# Designing a minibinder for a Klebsiella transposase

The target is a transposase from Klebsiella, possibly a single domain of it: MKHNDFKRLVMQEMANGAVRFKVVCIDKEISLCWTNAQGFLCNSILYTVKRSRMSQCERRRLQMYRLWLKNEIP

The starting binder is: SKREKRRVRRILNNFQIPANDNPRVEKVLFKVMVVASKHKGSSARTATRKIKKQLRKTKRARRKETDPEAKEAIQRIIELVEGLIGALKKELQ

Here is the predicted structure of the unmutated complex.
């Protein structure tokens, strides 16, 4: 998922009442997670880690998603 | 087949997991949610196999959990995942 598409998704879901946005790494899947207005968990897969360990590039990408959320979501 | 994959996608899209603020439970919820999302394009056989693997991990997490409320919440997640597997297995028949 491109960074601008990520931002657009977060803003769209916030406008729909979503809360508790988080970027998690589960089994090599980097996923944006949130709770919708109905109280259910939702996610969108952002990217998949290619090897058994996260590369420096992949770590910086994860940090970038998390930093944007921290700075832009109250 | 395309029809099978379409029905699997529908089953996984309809799978709903209530949020839970308890950090011990939330970790389990995220793992279940991610595996379900990852396999929305999979065959029924593959989705069933991978989600059964996650069920075993979730049962292990329940056994290790010492807090009664967290343990009960994980049990409810197990029941949801068992229902999901049941729905997917109907596509294998």
């Amino acid at each position: 998922m491109k960074h601008n598409d990520f931002k657009r998704l977060v803003m769209q879901e916030m406008a729909n009442g979503a809360v508790r946005f988080k970027v998690v790494c589960i089994d090599k899947e980097i996923s944006l997670c949130w709770t919708n207005a109905q109280g259910f968990l939702c996610n969108s897969i952002l990217y998949t880690v290619k090897r058994s360990r996260m590369s420096q590039c992949e770590r910086r990408r994860l940090q970038m998603y998390r930093l944007w959320l921290k700075n832009e979501i109250p | 087949s395309k029809r099978e994959k379409r029905r699997v996608r529908r089953i996984l899209n309809n799978f709903q997991i209530p949020a839970n603020d308890n950090p011990r439970v939330e970790k389990v919820l995220f793992k279940v949610m991610v595996v379900a999302s990852k396999h929305k394009g999979s065959s029924a056989r593959t989705a069933t196999r991978k989600i059964k693997k996650q069920l075993r991990k979730t049962k292990r997490a329940r056994r290790k959990e010492t807090d009664p409320e967290a343990k009960e919440a994980i049990q409810r997640i197990i029941e949801l995942v068992e229902g999901l597997i049941g729905a997917l297995k109907k596509e294998l028949q």

All structures and outcomes here are computed, not measured, and each effect comes from comparing predicted interfaces.

## Trial 1: A19E

What happens when the binder's loop residue A19 becomes glutamate?

Predicted binding is sharply reduced, and the starting design remains the incumbent. A19 rests against the target's T35 and L41 and makes a backbone hydrogen bond to G39. Glutamate keeps these, adding a salt bridge to R20 and a hydrogen bond to T35, but binder M33 loses the target's C33 and N43. The new bonds may not repay the cost of placing a charge beside hydrophobic L41.

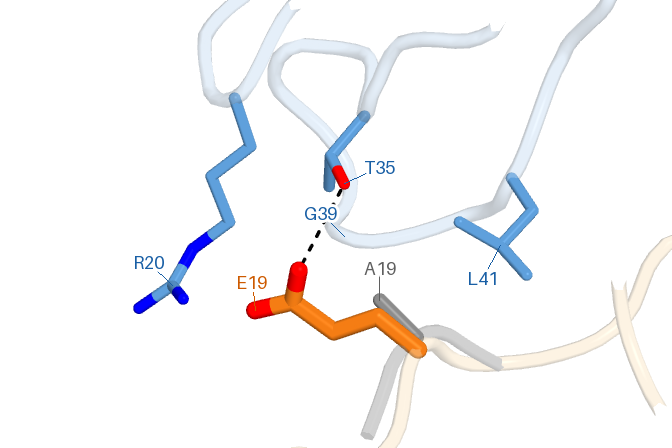
A19E beside target R20, T35, G39 and L41, with the old side chain gray, the new one orange and target residues blue. Dashes in these pictures mark polar contacts in a single prediction; the text goes by what most predictions agree on, which may be fewer bonds.

## Trial 2: A19V and Q54K

How does valine at 19 fare, together with lysine at 54 in helix 3?

The pair underperforms in silico and is dropped. V19 has the same partners as alanine, while K54 forms a salt bridge to the target's D27 where glutamine had no steady contact. These contacts do not explain the decline.

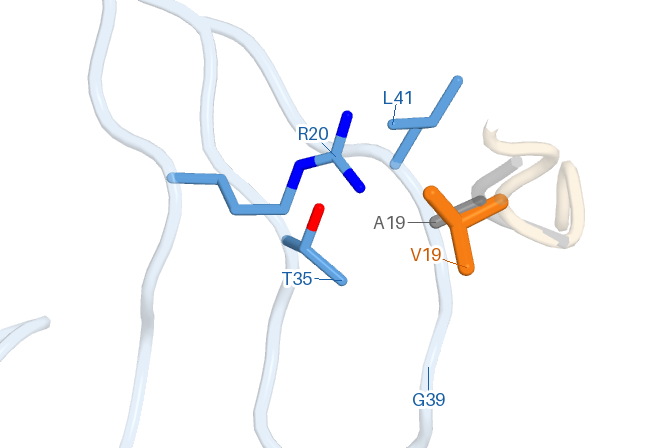
A19V with target R20, T35, G39 and L41.

## Trial 3: K50E

Does reversing a charge in helix 3 matter?

The modelled interaction gets stronger, and K50E joins the incumbent. Neither side chain steadily touches the target. Elsewhere, binder S37 gains the target's I45, while A19 and L29 lose L41 and M33 loses C33. The effect seems indirect, perhaps through tempering the binder's strong positive charge.

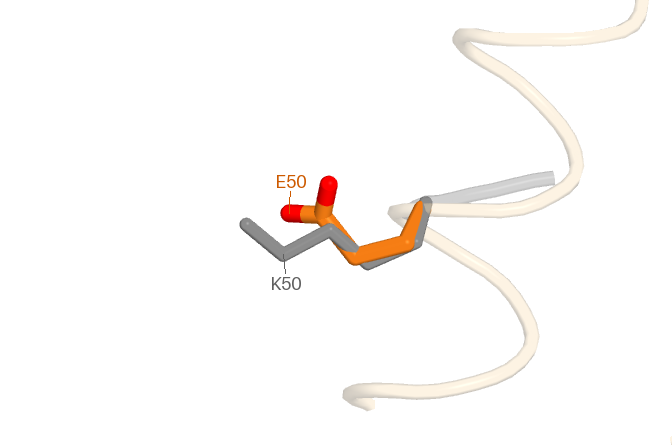
K50E, with no target residue near enough to draw.

## Trial 4: E26W and L29V

What do tryptophan at 26 and valine at 29 do in helix 2?

They weaken the modelled interaction greatly, and neither is kept. V29 settles against the target's L41, which leucine only grazed. However, E26's salt bridge to target K22 disappears and W26 finds no steady partner, plausibly leaving that loss uncompensated.

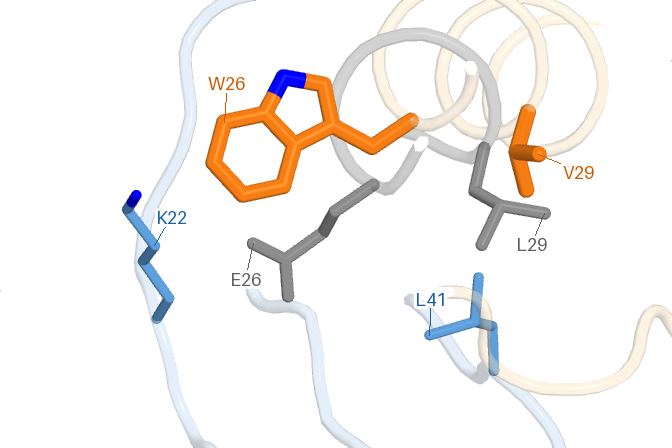
E26W and L29V with target K22 and L41.

## Trial 5: N20S, E26W and F30I

And if E26W comes with N20S in the loop and F30I in helix 2?

This combination outperforms the incumbent in silico, and all three changes carry forward. W26 again gives up the salt bridge to K22, but now lies against the target's C33. I30 keeps phenylalanine's contacts with target C33 and L41 and lets go of K22 and V24. Binder A19 and L29 regain L41 as M33 loses it, and position 20 has no steady contact either way. The smaller isoleucine may make room for tryptophan, though no change is isolated.

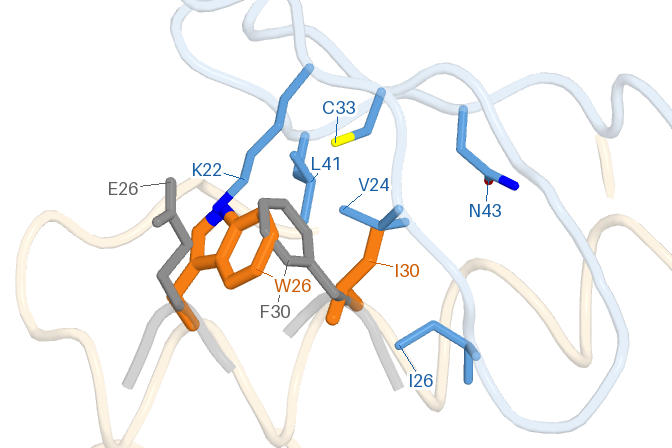
F30I and E26W with target K22, V24, I26, C33, L41 and N43.

## Trial 6: I17Y

What comes of tyrosine at loop position 17?

Predicted binding is reduced, so isoleucine stays. The backbone hydrogen bond to the target's L41 survives, but other contacts shift: binder W26 moves from C33 to K22, S37 loses I45, and M33 gains C33 and L41. The larger ring may nudge helix 2 into a less favorable position.

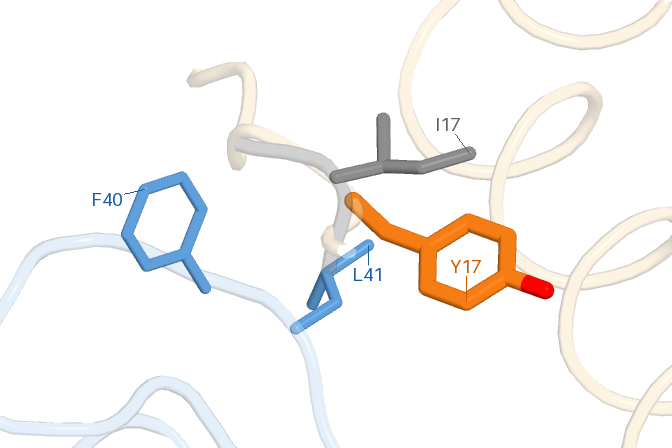
I17Y with target F40 and L41.

## Trial 7: A19T and L29V

How does threonine at 19 combine with valine at 29?

Predicted binding is improved, and both enter the incumbent. T19 retains alanine's contacts with target T35, G39 and L41, and V29 touches L41 as leucine did. The addition is that binder W26 now reaches L41 too. The shorter valine might give it room, but the two changes cannot be credited separately.

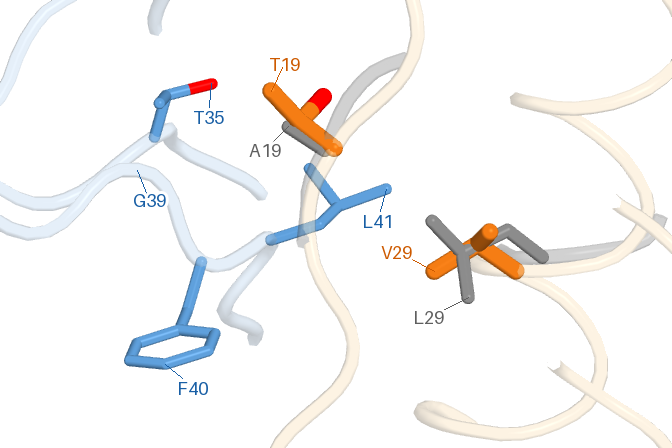
A19T and L29V with target T35, G39, F40 and L41.

## Trial 8: Q16M, M33Q and K38A

What follows from Q16M in the loop with M33Q and K38A in helix 2?

The variant badly underperforms in silico and is set aside. M16 still leans on the target's F40, and Q33 hydrogen-bonds to N43, which methionine only brushed. A38 touches target E29 but cannot form lysine's salt bridge. Binder T19 also loses L41, and W26 loses C33 and L41. The missing charge pair and looser packing could both contribute.

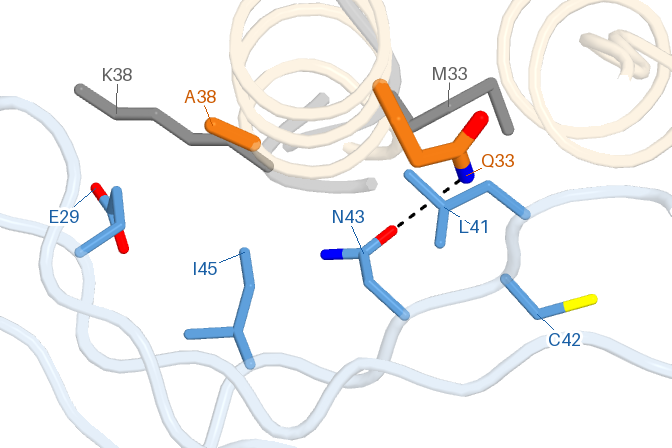
M33Q and K38A with target E29, L41, C42, N43 and I45.

## Trial 9: T19L, K31I and S37E

What if the loop takes T19L while helix 2 takes K31I and S37E?

Predicted binding falls steeply, and the incumbent stands. No reliable bound arrangement emerges, so new contacts cannot be read. In the incumbent, T19 sits against target T35 and L41, K31 against I26, and S37 against I45 with a hydrogen bond to N43. Larger side chains at 19 or 37 may crowd those sites.

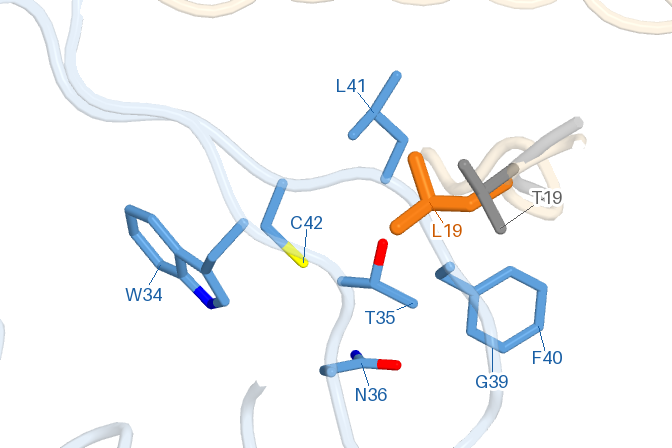
T19L, overlaid on the incumbent's pose, with target W34, T35, N36, G39, F40, L41 and C42.

## Trial 10: Q16I and I17Y

How does I17Y behave with isoleucine beside it at 16?

The modelled interaction gets much weaker, and both are discarded. I16 keeps the target's F40, and Y17 adds packing against L41 to its backbone bond. Binder M33 gains C33, L41 and C42, yet P18 loses F40 and W26 loses C33. Both tyrosine variants pull W26 off C33, which suggests that this contact matters.

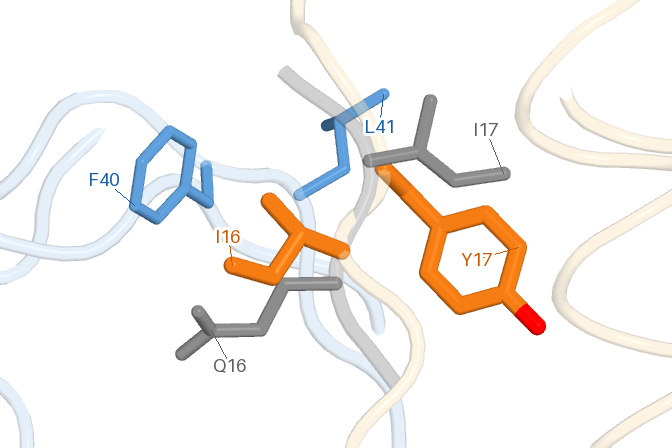
I17Y and Q16I with target F40 and L41.

## Trial 11: I30K

What does lysine do at position 30 of helix 2?

It greatly reduces predicted binding, so I30 stays. The complex can no longer be modelled with confidence. In the incumbent, isoleucine nestles among the target's I26, C33 and L41, a nonpolar patch where burying a charge is probably costly.

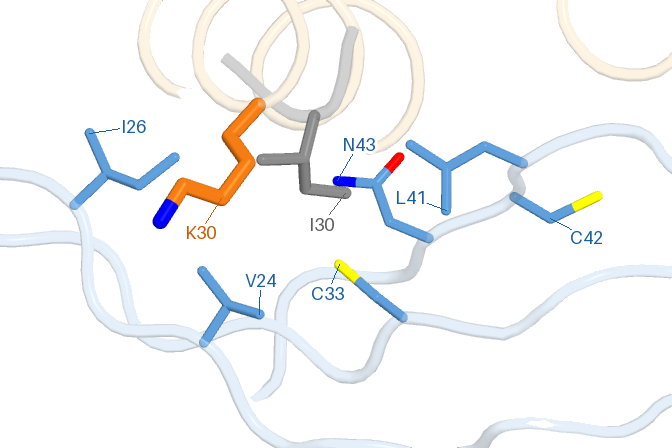
I30K with target V24, I26, C33, L41, C42 and N43.

## Trial 12: K38N

How does asparagine compare with lysine at 38?

It underperforms by a wide margin in silico and is not kept. The binder's placement becomes uncertain. K38 lies along the target's E29 and forms a salt bridge with it, which short, neutral asparagine cannot do. Together with trial 8, this points to an important charge pair.

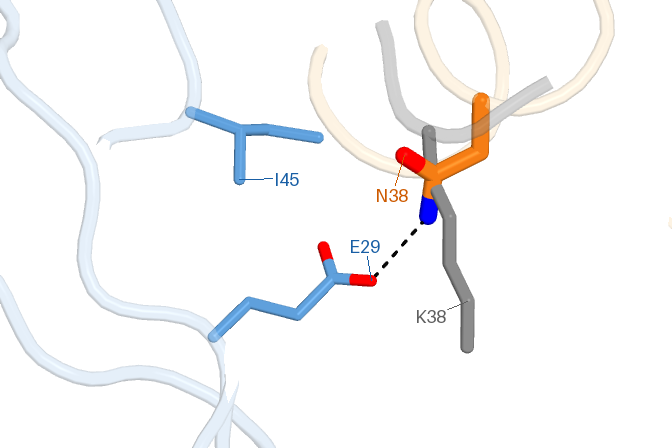
K38N with target E29 and I45.

## Trial 13: I17M and T19M

What about methionine at loop positions 17 and 19?

The modelled interaction weakens drastically, leaving the incumbent in place and no trustworthy structure to inspect. The original residues make backbone hydrogen bonds to the target's L41 and G39. Longer, more flexible side chains might disturb that close approach.

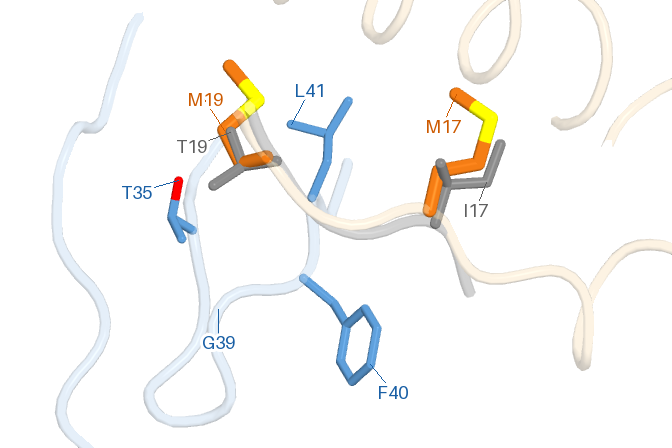
T19M and I17M with target T35, G39, F40 and L41.

## Trial 14: Q16M, D21E and K57R

What is the effect of Q16M and D21E in the loop, plus K57R in helix 3?

Predicted binding is essentially unchanged, and the incumbent is retained. M16 preserves the contact with target F40, and E21 preserves aspartate's salt bridge to R20. R57 reaches target D27, where lysine had no steady partner, but this extra salt bridge brings no evident net gain.

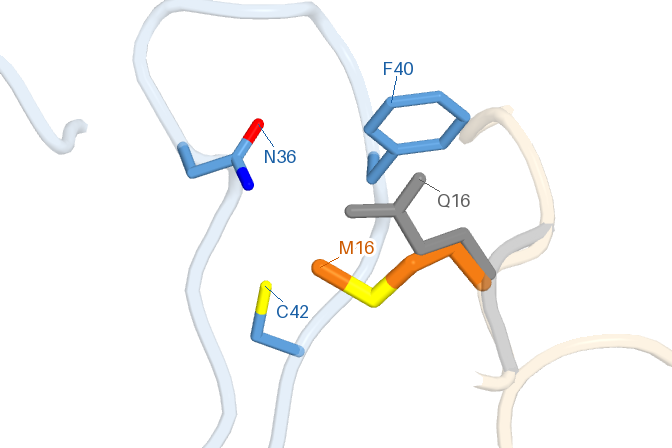
Q16M with target N36, F40 and C42.

## Trial 15: Q16M

What does Q16M do alone?

It performs about as well as the incumbent in silico and is not adopted. Glutamine and methionine, both long and unbranched, rest on the target's F40. Trial 8's decline therefore more likely comes from M33Q, K38A or both.

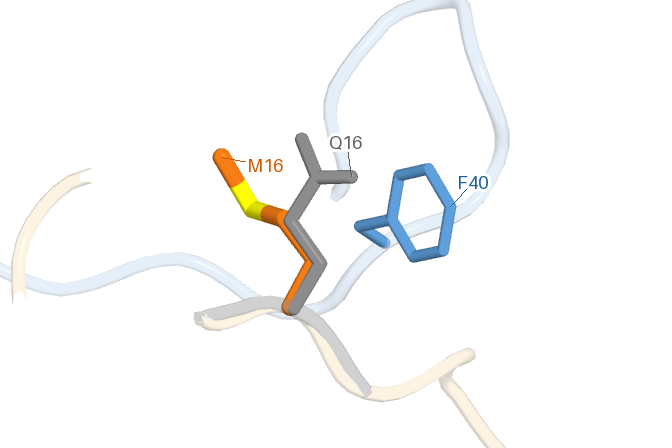
Q16M with target F40.

## Trial 16: Q16F, V34I and K38Y

How does the binder respond to Q16F in the loop with V34I and K38Y in helix 2?

Predicted binding is heavily reduced, and none is carried forward. No dependable docking is found. In the incumbent, Q16 meets the target's F40 and V34 fits against I26 and E29. Tyrosine cannot replace K38's salt bridge to E29, a likely cause given trial 12, though added bulk could also matter.

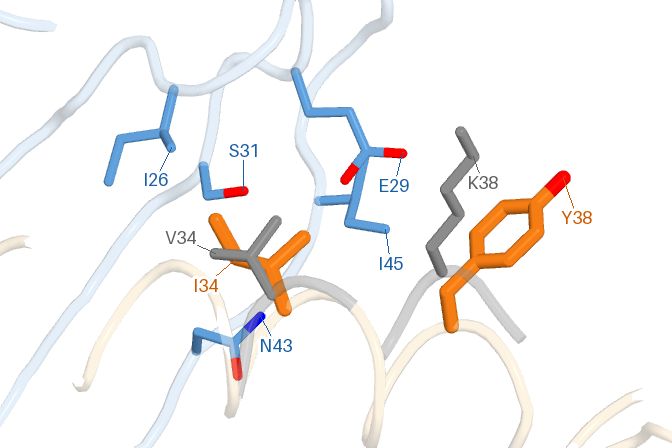
V34I and K38Y with target I26, E29, S31, N43 and I45.

## Trial 17: I30F and K57Q

What happens if phenylalanine returns to 30, with glutamine at 57?

The modelled interaction becomes far weaker, so the incumbent holds. F30 adds the target's V24 and S31 to isoleucine's partners, while position 57 has no steady contact before or after. Binder W26 gains K22, K27 gains I26 and K38 gains I45, but T19 loses T35 and V34 loses I26. Alongside W26, a second large ring may force a poorer fit.

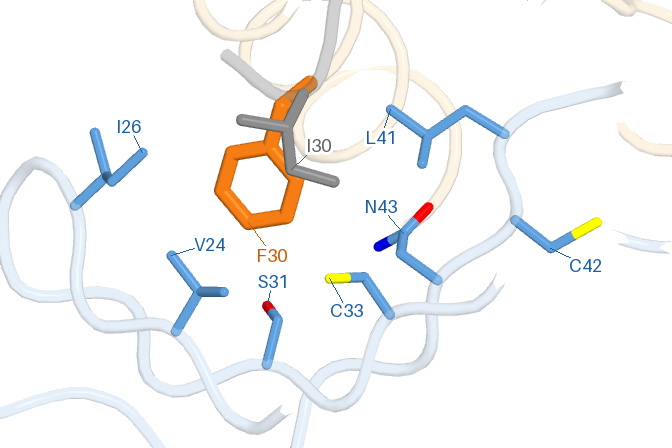
I30F with target V24, I26, S31, C33, L41, C42 and N43.

## Trial 18: Q16I, W26S and S37V

Where do Q16I in the loop and W26S and S37V in helix 2 lead?

They lead to much lower predicted binding and are rejected. The model gives no convincing complex. Serine is too small to cover the target's C33 and L41 as W26 does, and valine lacks the hydroxyl for S37's hydrogen bond to N43. Either loss could matter, as could the branched residue beside target F40.

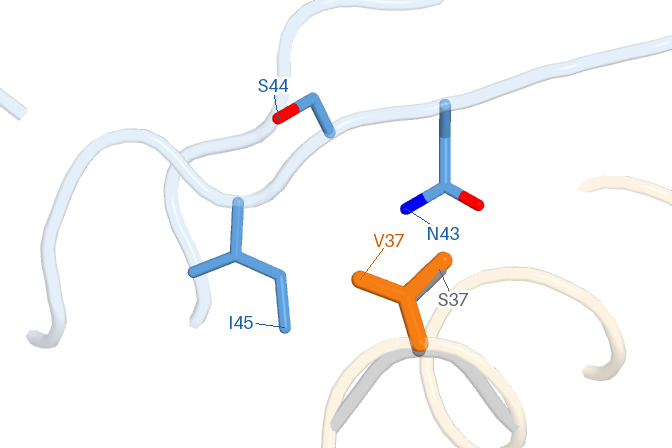
S37V, overlaid on the incumbent's pose, with target N43, S44 and I45.

## What the predictions favor

The best design comes from trial 7 and carries A19T, N20S, E26W, L29V, I30 in place of F30, and K50E. It far outperforms the start in silico, with a confidently predicted interface.

Its sequence is: SKREKRRVRRILNNFQIPTSDNPRVWKVVIKVMVVASKHKGSSARTATREIKKQLRKTKRARRKETDPEAKEAIQRIIELVEGLIGALKKELQ

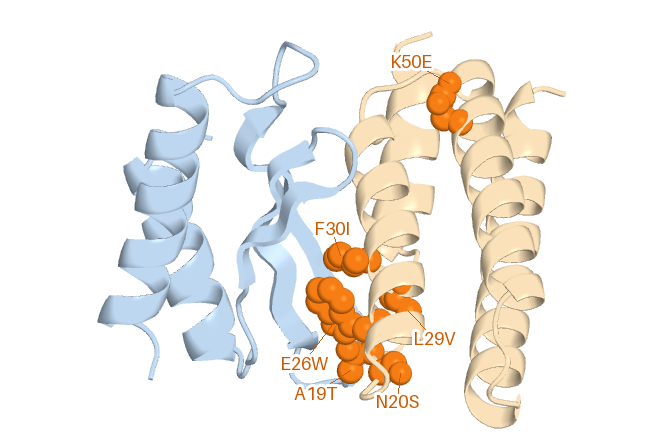
The final complex, with the target pale blue, the binder pale orange and side chains that differ from the start as orange spheres.

The predictions favor nonpolar cover for the target's strand residues I26, C33 and L41. Binder W26, V29 and I30 supply it around C33 and L41, while I30, K31 and V34 meet I26. Tryptophan at 26 is favored in the company of isoleucine at 30, where lysine is best avoided and phenylalanine appears too bulky beside it.

In the binder's loop, I17 and T19 make backbone hydrogen bonds to target L41 and G39, Q16 and P18 rest on F40, and D21 supplies an acid for R20. Position 16 tolerates methionine. Position 19 seems to suit a small, uncharged side chain such as threonine or alanine, and tyrosine at 17 is disfavored.

Further along helix 2, the predictions favor a long, positive side chain at 38 for the target's E29, and probably a small hydroxyl at 37 for N43. Extra salt bridges are no guarantee of better predicted binding, so preserving this packing and the K38 charge pair comes first.